The starting design is an antibody Fv, a paired heavy and light variable domain, modelled against a DUF3088 domain-containing protein from Verrucomicrobiota.

Target: MNRDHLYIIKSGFQHEGHGPYYCPGCAEMVGLLEFYPELKEHVEIHWVDFARPRPELVELLGAENQSCPVLVLAAAPANLPSGLIIHSAHGRSFIEGTREIGLYLAHVRGTGRPFPP

Starting design: VH: DVQLQESGPSLVKPSQTLSLTCSVTGDSMTSGSGSWIRKFPGNRLEYMGYVDRHDYTLYNPSLKSRISITRDTSKNQYYLDLNSVTTEDTATYYCANADLEYWGQGTLVTVSA VL: DIVLTQSPATLSVTPGNSVSLSCRASQSVKTFLHWYQQKSHESPRLLIKFASRLASGIPSRFSGSGSGTDFTLSINSVETEDFGMYFCQQLKGSTITFGGGTKLEIK

Predicted starting complex, target first:
Amino acid sequence: MNRDHLYIIKSGFQHEGHGPYYCPGCAEMVGLLEFYPELKEHVEIHWVDFARPRPELVELLGAENQSCPVLVLAAAPANLPSGLIIHSAHGRSFIEGTREIGLYLAHVRGTGRPFPP
Amino acid sequence: DVQLQESGPSLVKPSQTLSLTCSVTGDSMTSGSGSWIRKFPGNRLEYMGYVDRHDYTLYNPSLKSRISITRDTSKNQYYLDLNSVTTEDTATYYCANADLEYWGQGTLVTVSA
Amino acid sequence: DIVLTQSPATLSVTPGNSVSLSCRASQSVKTFLHWYQQKSHESPRLLIKFASRLASGIPSRFSGSGSGTDFTLSINSVETEDFGMYFCQQLKGSTITFGGGTKLEIK
């Protein structure tokens, strides 16, 4: 794997008989790649269905690690921002959460940072 | 080496709430996800649901109005509450990790007047 | 819900012979299917993950094959400790389901 793999939820899903919805955090990740198209040399997008189980993530990271957006790292990170949590499962390193992924990409790829909350 | 153990009552009256605890010991389950499965007389298995380490729950739709699965990370435990039980809820109840790789020994719960 | 139909319901075999157990899904589950063994008075034991991957600690006489809707669990040279119930389980659909089981018994 020579790129990081970003898993995001397909838009237009139904939940409890209501919809269509989209995942706001996932939409933000798509927007980031639009703002910084050079990220596509380092990040590959994978689309998953909203409903759980999300078997592609279960196979890759285990059933306890199905949250999206999630960035699965191509290699174990060598230089990490202070306070950023890197998870590990099934021999893979990964980052959960929209803001956390944005902070990581800003650090390692030199993009702008997510605006402070 | 992970071990799971169910605990709770073996007899529950109809209309009451069935409450079970799963205790996890051994290698780290501190990420804290876990599942409940039951086996009816006649060897039919039913997945009931799980709770993940972010407290997201997934419930079998057939149980959704009656089931609650929760967890307490500080005790390394998670819980099943099944409301308004009937004799049809008589089964052996198993807890397992989210991947269904490690299972408890099971506890038989009988629902009878 | 995705229905898993296992056949046969009961399979009688003499130890040393080989057997195959079938699991058929009502719609495609791709490779997202597991197999379990459950002996009398024991908890289910994971045998095969994702159609064909042998779980940790499981003897190589067990193997799985198939994708989509048709899956097979094979046991080469059945041993006396292999008798019991076998269940398939899918995780492709929004509700995890199990098959009805196959009982493997001594002939």
């Amino acid at each position: 794997m020579n790129r990081d793999h970003l898993y995001i939820i397909k838009s237009g899903f139904q939940h409890e008989g209501h919809g269509p919805y989209y995942c706001p955090g996932c939409a933000e990740m798509v927007g980031l790649l639009e703002f910084y198209p050079e990220l596509k040399e380092h990040v590959e997008i994978h689309w998953v269905d909203f409903a759980r189980p999300r078997p592609e993530l279960v196979e890759l990271l285990g059933a306890e690690n199905q949250s999206c957006p999630v960035l699965v790292l191509a290699a174990a990170p060598a230089n990490l921002p202070s306070g950023l949590i890197i998870h590990s499962a099934h021999g893979r390193s990964f980052i959960e959460g929209t803001r956390e992924i944005g902070l990581y990409l800003a650090h390692v790829r030199g993009t702008g940072r997510p605006f402070p909350p | 080496d992970v071990q799971l153990q169910e605990s709770g009552p073996s007899l529950v009256k109809p209309s009451q709430t069935l409450s079970l605890t799963c205790s996890v010991t051994g290698d780290s389950m501190t990420s804290g996800s876990g599942s409940w499965i039951r086996k009816f007389p006649g060897n039919r298995l039913e997945y009931m649901g799980y709770v993940d380490r972010h407290d997201y729950t997934l419930y079998n739709p057939s149980l959704k109005s009656r089931i609650s699965i929760t967890r307490d990370t500080s005790k390394n435990q998670y819980y099943l509450d099944l409301n308004s039980v009937t004799t049809e809820d008589t089964a052996t109840y198993y807890c397992a990790n989210a991947d269904l790789e490690y299972w408890g020994q099971g506890t038989l719960v009988t629902v009878s007047a | 819900d995705i229905v898993l139909t296992q056949s046969p319901a009961t399979l009688s075999v003499t130890p040393g012979n080989s057997v195959s157990l079938s699991c058929r899904a009502s719609q495609s589950v791709k490779t997202f299917l597991h197999w379990y063994q459950q002996k009398s008075h024991e908890s289910p034991r994971l045998l095969i993950k994702f159609a064909s991957r042998l779980a940790s600690g499981i003897p190589s006489r067990f193997s799985g094959s198939g994708s989509g809707t048709d899956f097979t669990l094979s046991i080469n040279s059945v041993e006396t400790e292999d008798f019991g119930m076998y269940f398939c389980q899918q995780l492709k659909g929004s509700t995890i389901t199990f098959g009805g089981g196959t009982k493997l018994e001594i002939k």

Numbering runs sequentially along each chain. Binder residues are labelled heavy or light, and all others belong to the target. Structures, and any gain, loss or preservation of binding, are computed rather than measured.

The light chain rests on a short target helix bearing P55, E56, V58 and E59. CDR-H3 lies against the following loop at G62 and A63, and heavy S33 meets E64. CDR-H2 reaches R52, N65, Q66 and the strand residue E96, while heavy K64 in the framework pairs with E16.

Q: True or false: light F32Y + light K92G is predicted to cost the binder some binding.

A: False; predicted binding rises, and this candidate becomes the best design so far. In CDR-L1, light Y32 keeps the ring contact with P55 but leaves E56. In CDR-L3, glycine replaces a lysine that only grazed P55, and light L91 gains packing on P53. The loop may settle better without the lysine, but neither substitution is tested alone.

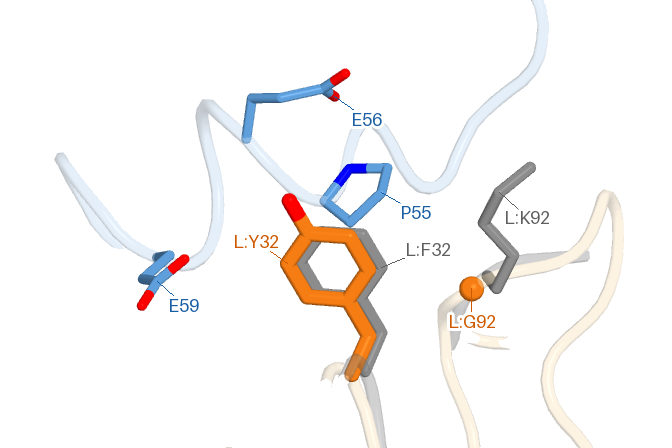
Light F32Y + light K92G beside target P55, E56 and E59, with old side chains gray, new ones orange and target residues blue. Throughout, dashed lines are the polar contacts of just the one model drawn; some don't hold up in repeat predictions, and the text doesn't count them.

Q: Is predicted binding gained or reduced with heavy D52Y + light S94K?

A: Reduced, and the candidate is dropped. Heavy D52 in CDR-H2 forms a salt bridge with target R52, whereas tyrosine only packs against R52 and E64. Hydrogen bonds from heavy Y50 to R52 and heavy H54 to E96 also disappear, as does light I96 packing on P53. Light position 94 stays marginal, so the lost charge pair is the likelier cause.

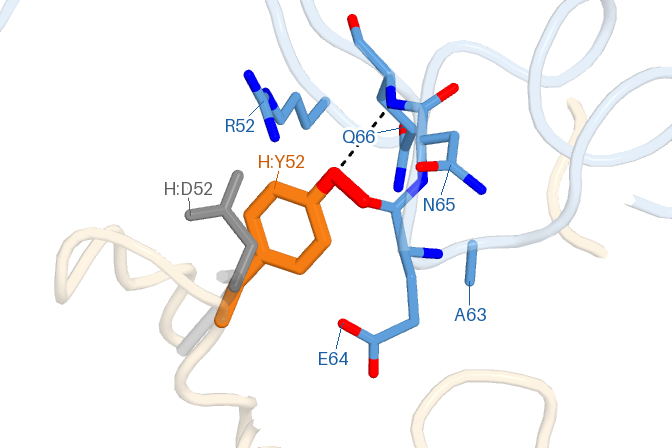
Heavy D52Y near target R52, E64 and Q66.

Q: If we introduced heavy D52R + heavy H54N, should we expect the binder to improve?

A: No, expect a large decline; neither is kept. The new arginine hydrogen bonds to S67, but puts a positive charge beside target R52, probably turning attraction into repulsion. Heavy N54 also loses the histidine's hydrogen bond to E96.

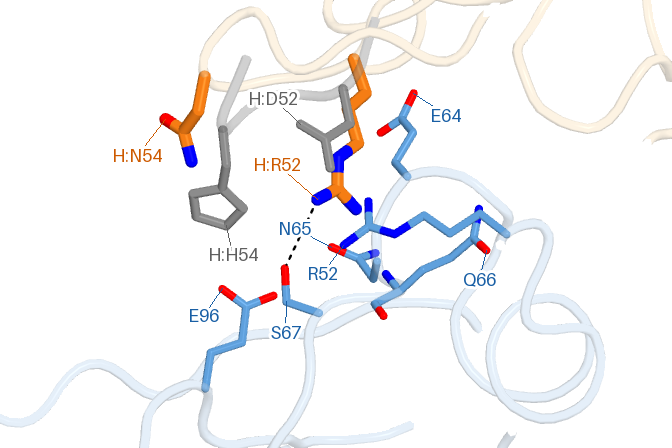
Heavy D52R + heavy H54N near target R52, S67 and E96.

Q: True or false: heavy H54K + heavy A98V would lower predicted binding.

A: False; the prediction improves, and both are carried forward. Heavy K54 replaces a hydrogen bond to E96 with a salt bridge and also bonds to S67. In CDR-H3, heavy V98 covers A63 and E64 as alanine did, with more bulk. Heavy S33 and heavy R53 gain hydrogen bonds to E64, though heavy Y50 loses its bond to R52. Better charge pairing and a snugger fit may both contribute.

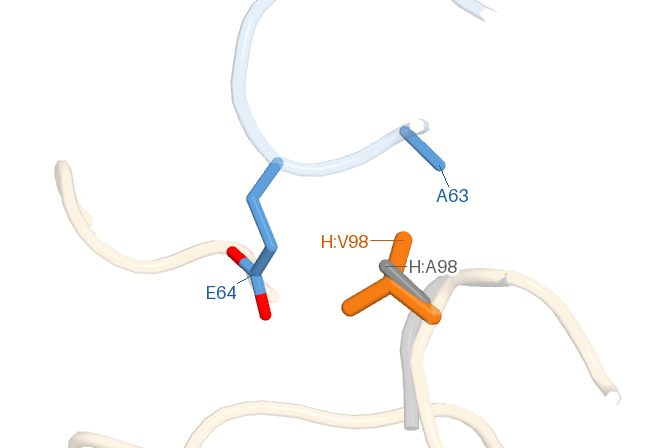
Heavy A98V beside target A63 and E64.

Q: Does modelled binding rise or fall with heavy D99G + light R53H + light L91Y?

A: It falls sharply, so the best design so far stands. Glycine gives up heavy D99's packing on G62 and A63 and its hydrogen bond to the A63 backbone. In CDR-L2, histidine loses light R53's salt bridge with E59. Light Y91 still covers P55 and V58, but light F50 slips off V58. The damage cannot be assigned to one substitution.

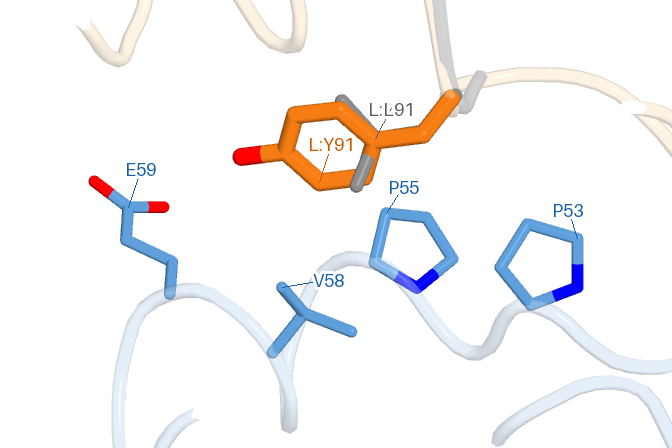
Light L91Y among target P53, P55, V58 and E59.

Q: Should we expect improvement from heavy K54Y + heavy V98R + light G93M?

A: No, expect a steep decline, and the candidate is discarded. It has no reliably modelled placement, so its new contacts are unknown. It removes the lysine paired with E96, puts a long charged residue where valine fits against A63 and E64, and enlarges a glycine near P53. Lost attraction and crowding are both possible.

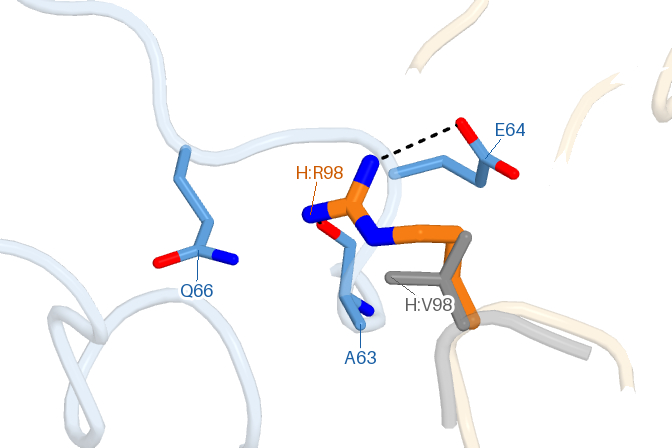
Heavy V98R with target A63, E64 and Q66.

Q: True or false: heavy R53W + heavy Y56A + light I96V is expected to weaken binding.

A: True, predicted binding drops, and none is kept. In CDR-H2, tryptophan preserves the arginine's contacts with E64 but loses the hydrogen bond to N65 and the salt bridge with E96. Alanine hardly reaches target R52, which the tyrosine ring covered. Light V96 still packs on P53, so the heavy chain losses seem the likelier explanation.

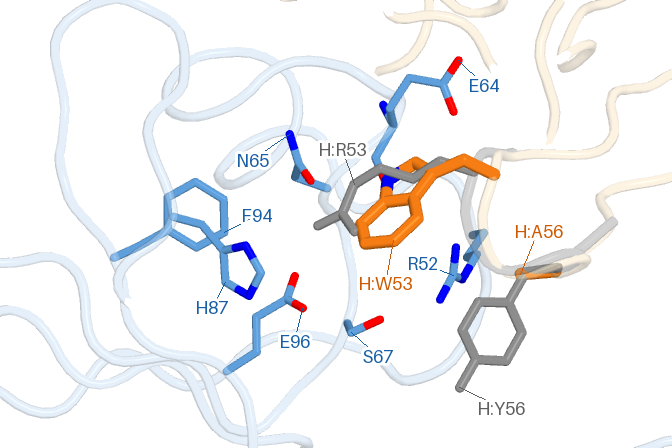
Heavy R53W + heavy Y56A near target R52, E64, N65 and E96.

Q: Is computed binding gained or reduced with heavy Y56F + light S94E?

A: Neither; it is about the same, and the candidate is not adopted. Phenylalanine packs on target R52 as tyrosine does, suggesting the hydroxyl is dispensable. Light E94 trades glancing contacts with R52 and P53 for packing on A51, without forming a salt bridge.

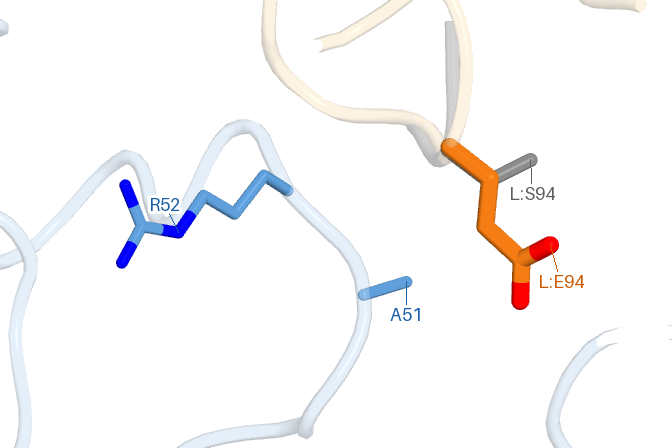
Light S94E beside target A51 and R52.

Q: If we introduced heavy R53T + light Y32Q, should we expect a better binder?

A: No, the prediction is far worse, and both are left behind. The docked arrangement is too uncertain to read contacts from. Threonine is probably too short to reach N65 and E96 as arginine does, and glutamine removes the ring lying on P55. Either could matter.

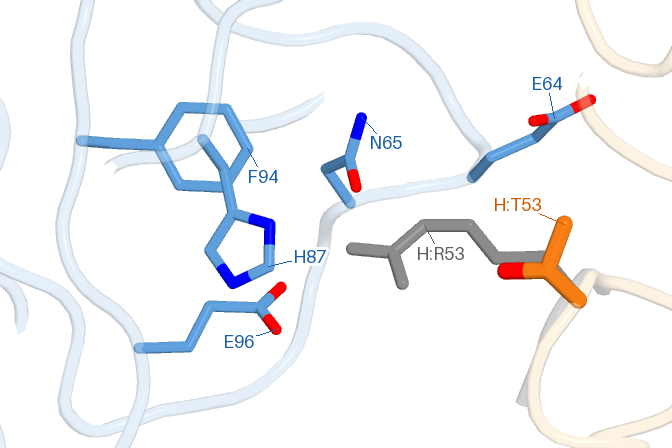
Heavy R53T with target E64, N65 and E96.

Q: True or false: heavy R53K + light T31H + light S94G would reduce modelled binding.

A: False; modelled binding increases, making this the best design so far. In CDR-L1, light H31 packs against E59 and hydrogen bonds to it, where threonine had no steady contact. Heavy K53 keeps N65 and most of the hold on E64, but gives up the E96 salt bridge. Light G94 remains peripheral, and heavy D52 now sits near the like-charged E64. The histidine is a plausible but unisolated source of the gain.

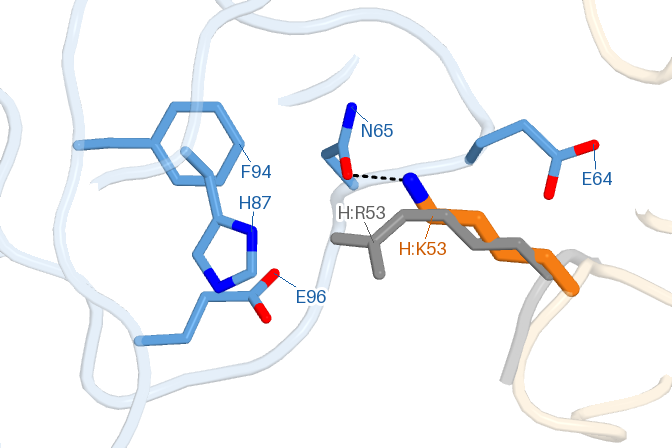
Heavy R53K near target E64, N65 and E96.

Q: Is predicted binding gained or reduced with heavy K53R + light R53T?

A: Neither; it holds about level, and the best design so far stays. Heavy R53 recovers its salt bridge with E96 and its bond to the E64 backbone, while light T53 loses the salt bridge with E59. The effects may cancel, or both may be small.

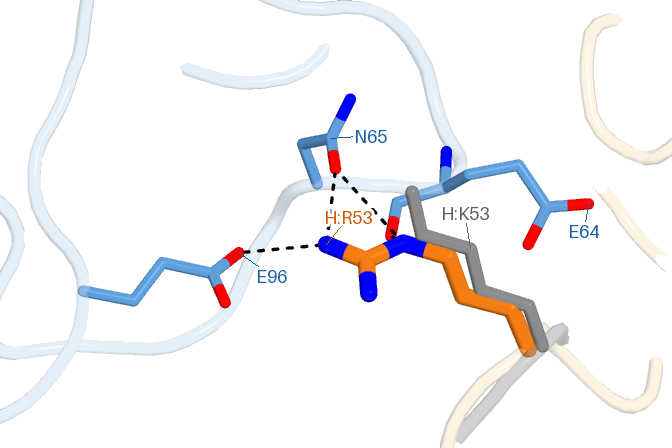
Heavy K53R beside target E64, N65 and E96.

Q: Would we expect heavy Y50L + heavy D52S to improve the binder?

A: No, expect a decline; the pair is rejected. Leucine cannot make heavy Y50's hydrogen bond to Q66. Serine relieves the like-charge approach to E64 but forfeits the salt bridge with target R52. Neighbouring hydrogen bonds rearrange, with heavy Y56 reaching Q66 and heavy K54 switching from S67 to N65, apparently without making up the loss.

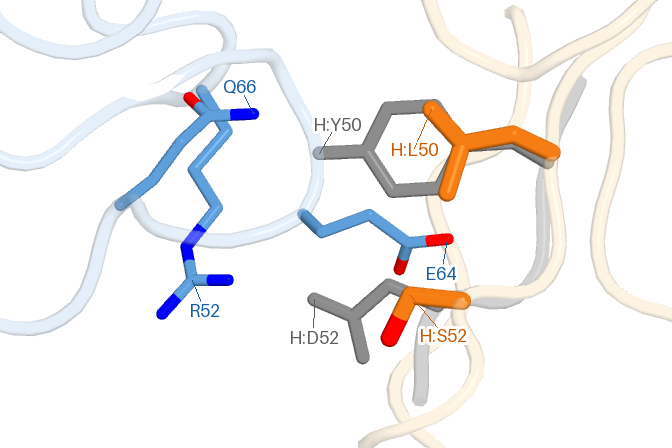
Heavy Y50L + heavy D52S near target R52, E64 and Q66.

Q: True or false: light Y32K + light T95V is predicted to give up some binding.

A: True, and the predicted loss is large, so neither is kept. Lysine still touches P55 and gains a salt bridge with E59, where tyrosine packed on both. Light V95 loses a faint contact with P53, and light I96 comes off that proline too. A flexible charged chain may be a poor replacement for a flat ring here, though the CDR-L3 change could share the blame.

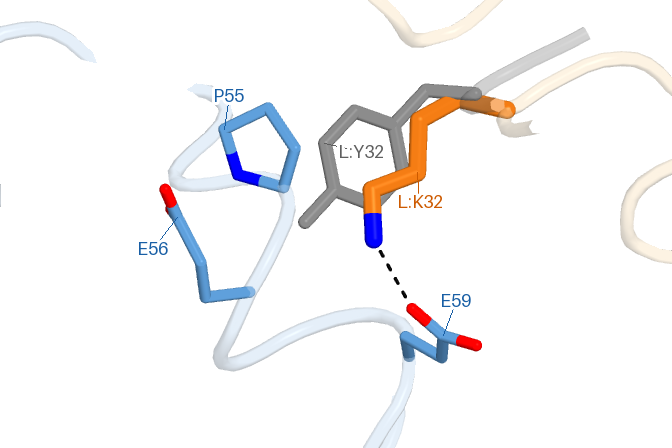
Light Y32K beside target P55, E56 and E59.

Q: Does computed binding go up or down with heavy K54Y + light F50Q?

A: Far down, and the candidate is set aside. Tyrosine hydrogen bonds to E96 but loses the lysine's salt bridge and its bond to S67. In CDR-L2, glutamine keeps E59 but leaves the hydrophobic V58, and light R53 loses its salt bridge with E59. Both chains probably lose grip.

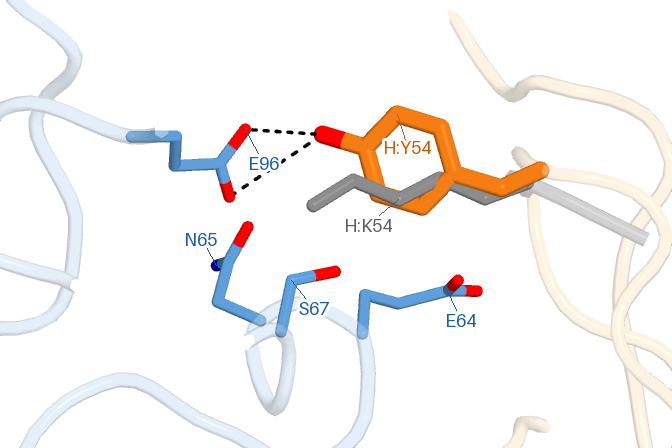
Heavy K54Y near target S67 and E96.

Q: If we introduced heavy S33P + heavy Y56F + heavy D99Y, should we expect improvement?

A: No, expect a large decline; none carries forward. In CDR-H1, proline packs on E64 but cannot donate serine's hydrogen bond. Heavy Y99 reaches V58 while losing G62 and the bond to the A63 backbone. Bonds from heavy Y50 to Q66 and from the heavy K53 backbone to E64 also vanish. Heavy Y56F, tolerated earlier, still covers target R52, so the other two are more suspect.

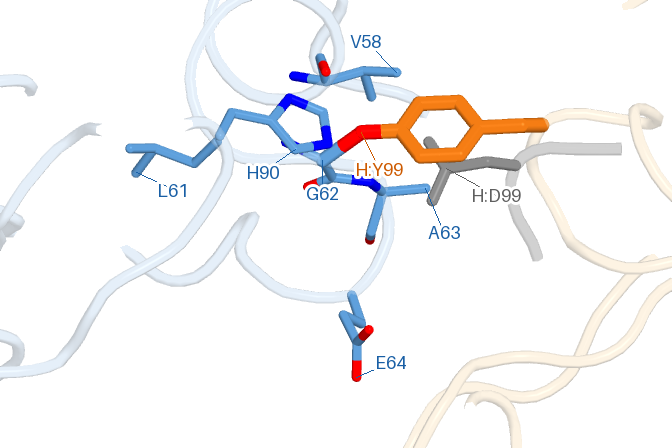
Heavy D99Y near target V58, G62 and A63.

Q: True or false: heavy S31N + light I96F would lower expected binding.

A: True, expected binding falls, and the candidate is dropped. Heavy N31 loses only a faint touch on E64. Light F96 packs on P53 as isoleucine does, while heavy L58 shifts from target R52 to P53. The ring may displace its neighbours, but the contacts do not clearly explain the decline.

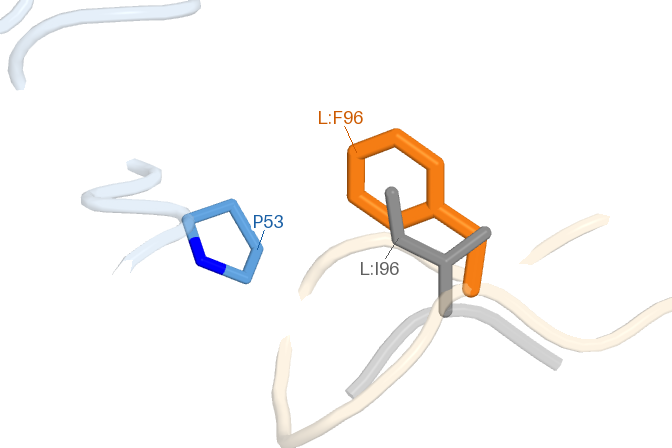
Light I96F against target P53.

Q: Is predicted binding gained or reduced with heavy K53R + heavy K54V + light L91W?

A: Reduced, leaving the best design so far in place. Heavy R53 pairs with E96 again, but heavy V54 loses both E96 and S67. Light W91 keeps V58 and trades P55 for P53 and A63, while light F50 leaves V58. Since arginine has served well at heavy position 53, the missing lysine or the bulky tryptophan is the likelier cause.

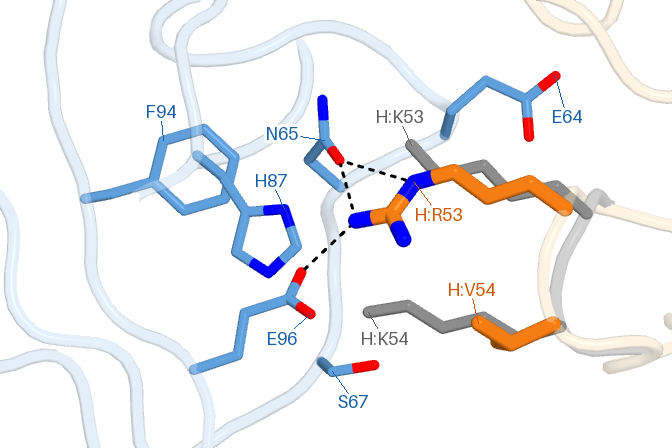
Heavy K53R + heavy K54V near target E64, N65, S67 and E96.

The best design overall carries heavy R53K + heavy H54K + heavy A98V + light T31H + light F32Y + light K92G + light S94G. Its predicted binding is far better than the start's, and its interface is modelled with confidence.

Final design: VH: DVQLQESGPSLVKPSQTLSLTCSVTGDSMTSGSGSWIRKFPGNRLEYMGYVDKKDYTLYNPSLKSRISITRDTSKNQYYLDLNSVTTEDTATYYCANVDLEYWGQGTLVTVSA VL: DIVLTQSPATLSVTPGNSVSLSCRASQSVKHYLHWYQQKSHESPRLLIKFASRLASGIPSRFSGSGSGTDFTLSINSVETEDFGMYFCQQLGGGTITFGGGTKLEIK

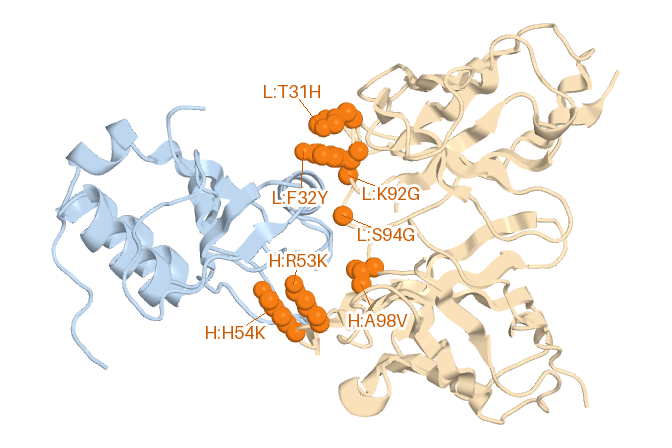
The final complex, with the target pale blue, the binder pale orange and side chains that differ from the start shown as orange spheres.

Substitutions were tested in groups, so preferences at single positions are inferences. In CDR-H2, the predictions favor matched charges: heavy D52 facing target R52, lysine or arginine at heavy 53 along E64 and N65, and heavy K54 reaching S67 and E96. A ring at heavy 56 covers target R52. Along the target loop, they favor compact heavy V98 and hydrogen bonds from heavy S33 to E64, heavy Y50 to Q66 and heavy D99 to the A63 backbone.

On the helix, they favor rings at light 32 and light 50 over P55 and V58, with light H31 and light R53 meeting E59. Medium aliphatic side chains suit light 91 and light 96, while light 94 appears tolerant. The predictions argue against removing or reversing the charge at heavy 52, neutral residues at heavy 53 or heavy 54, flexible polar replacements for the light chain rings, and large aromatics at light 91, light 96 or heavy 99.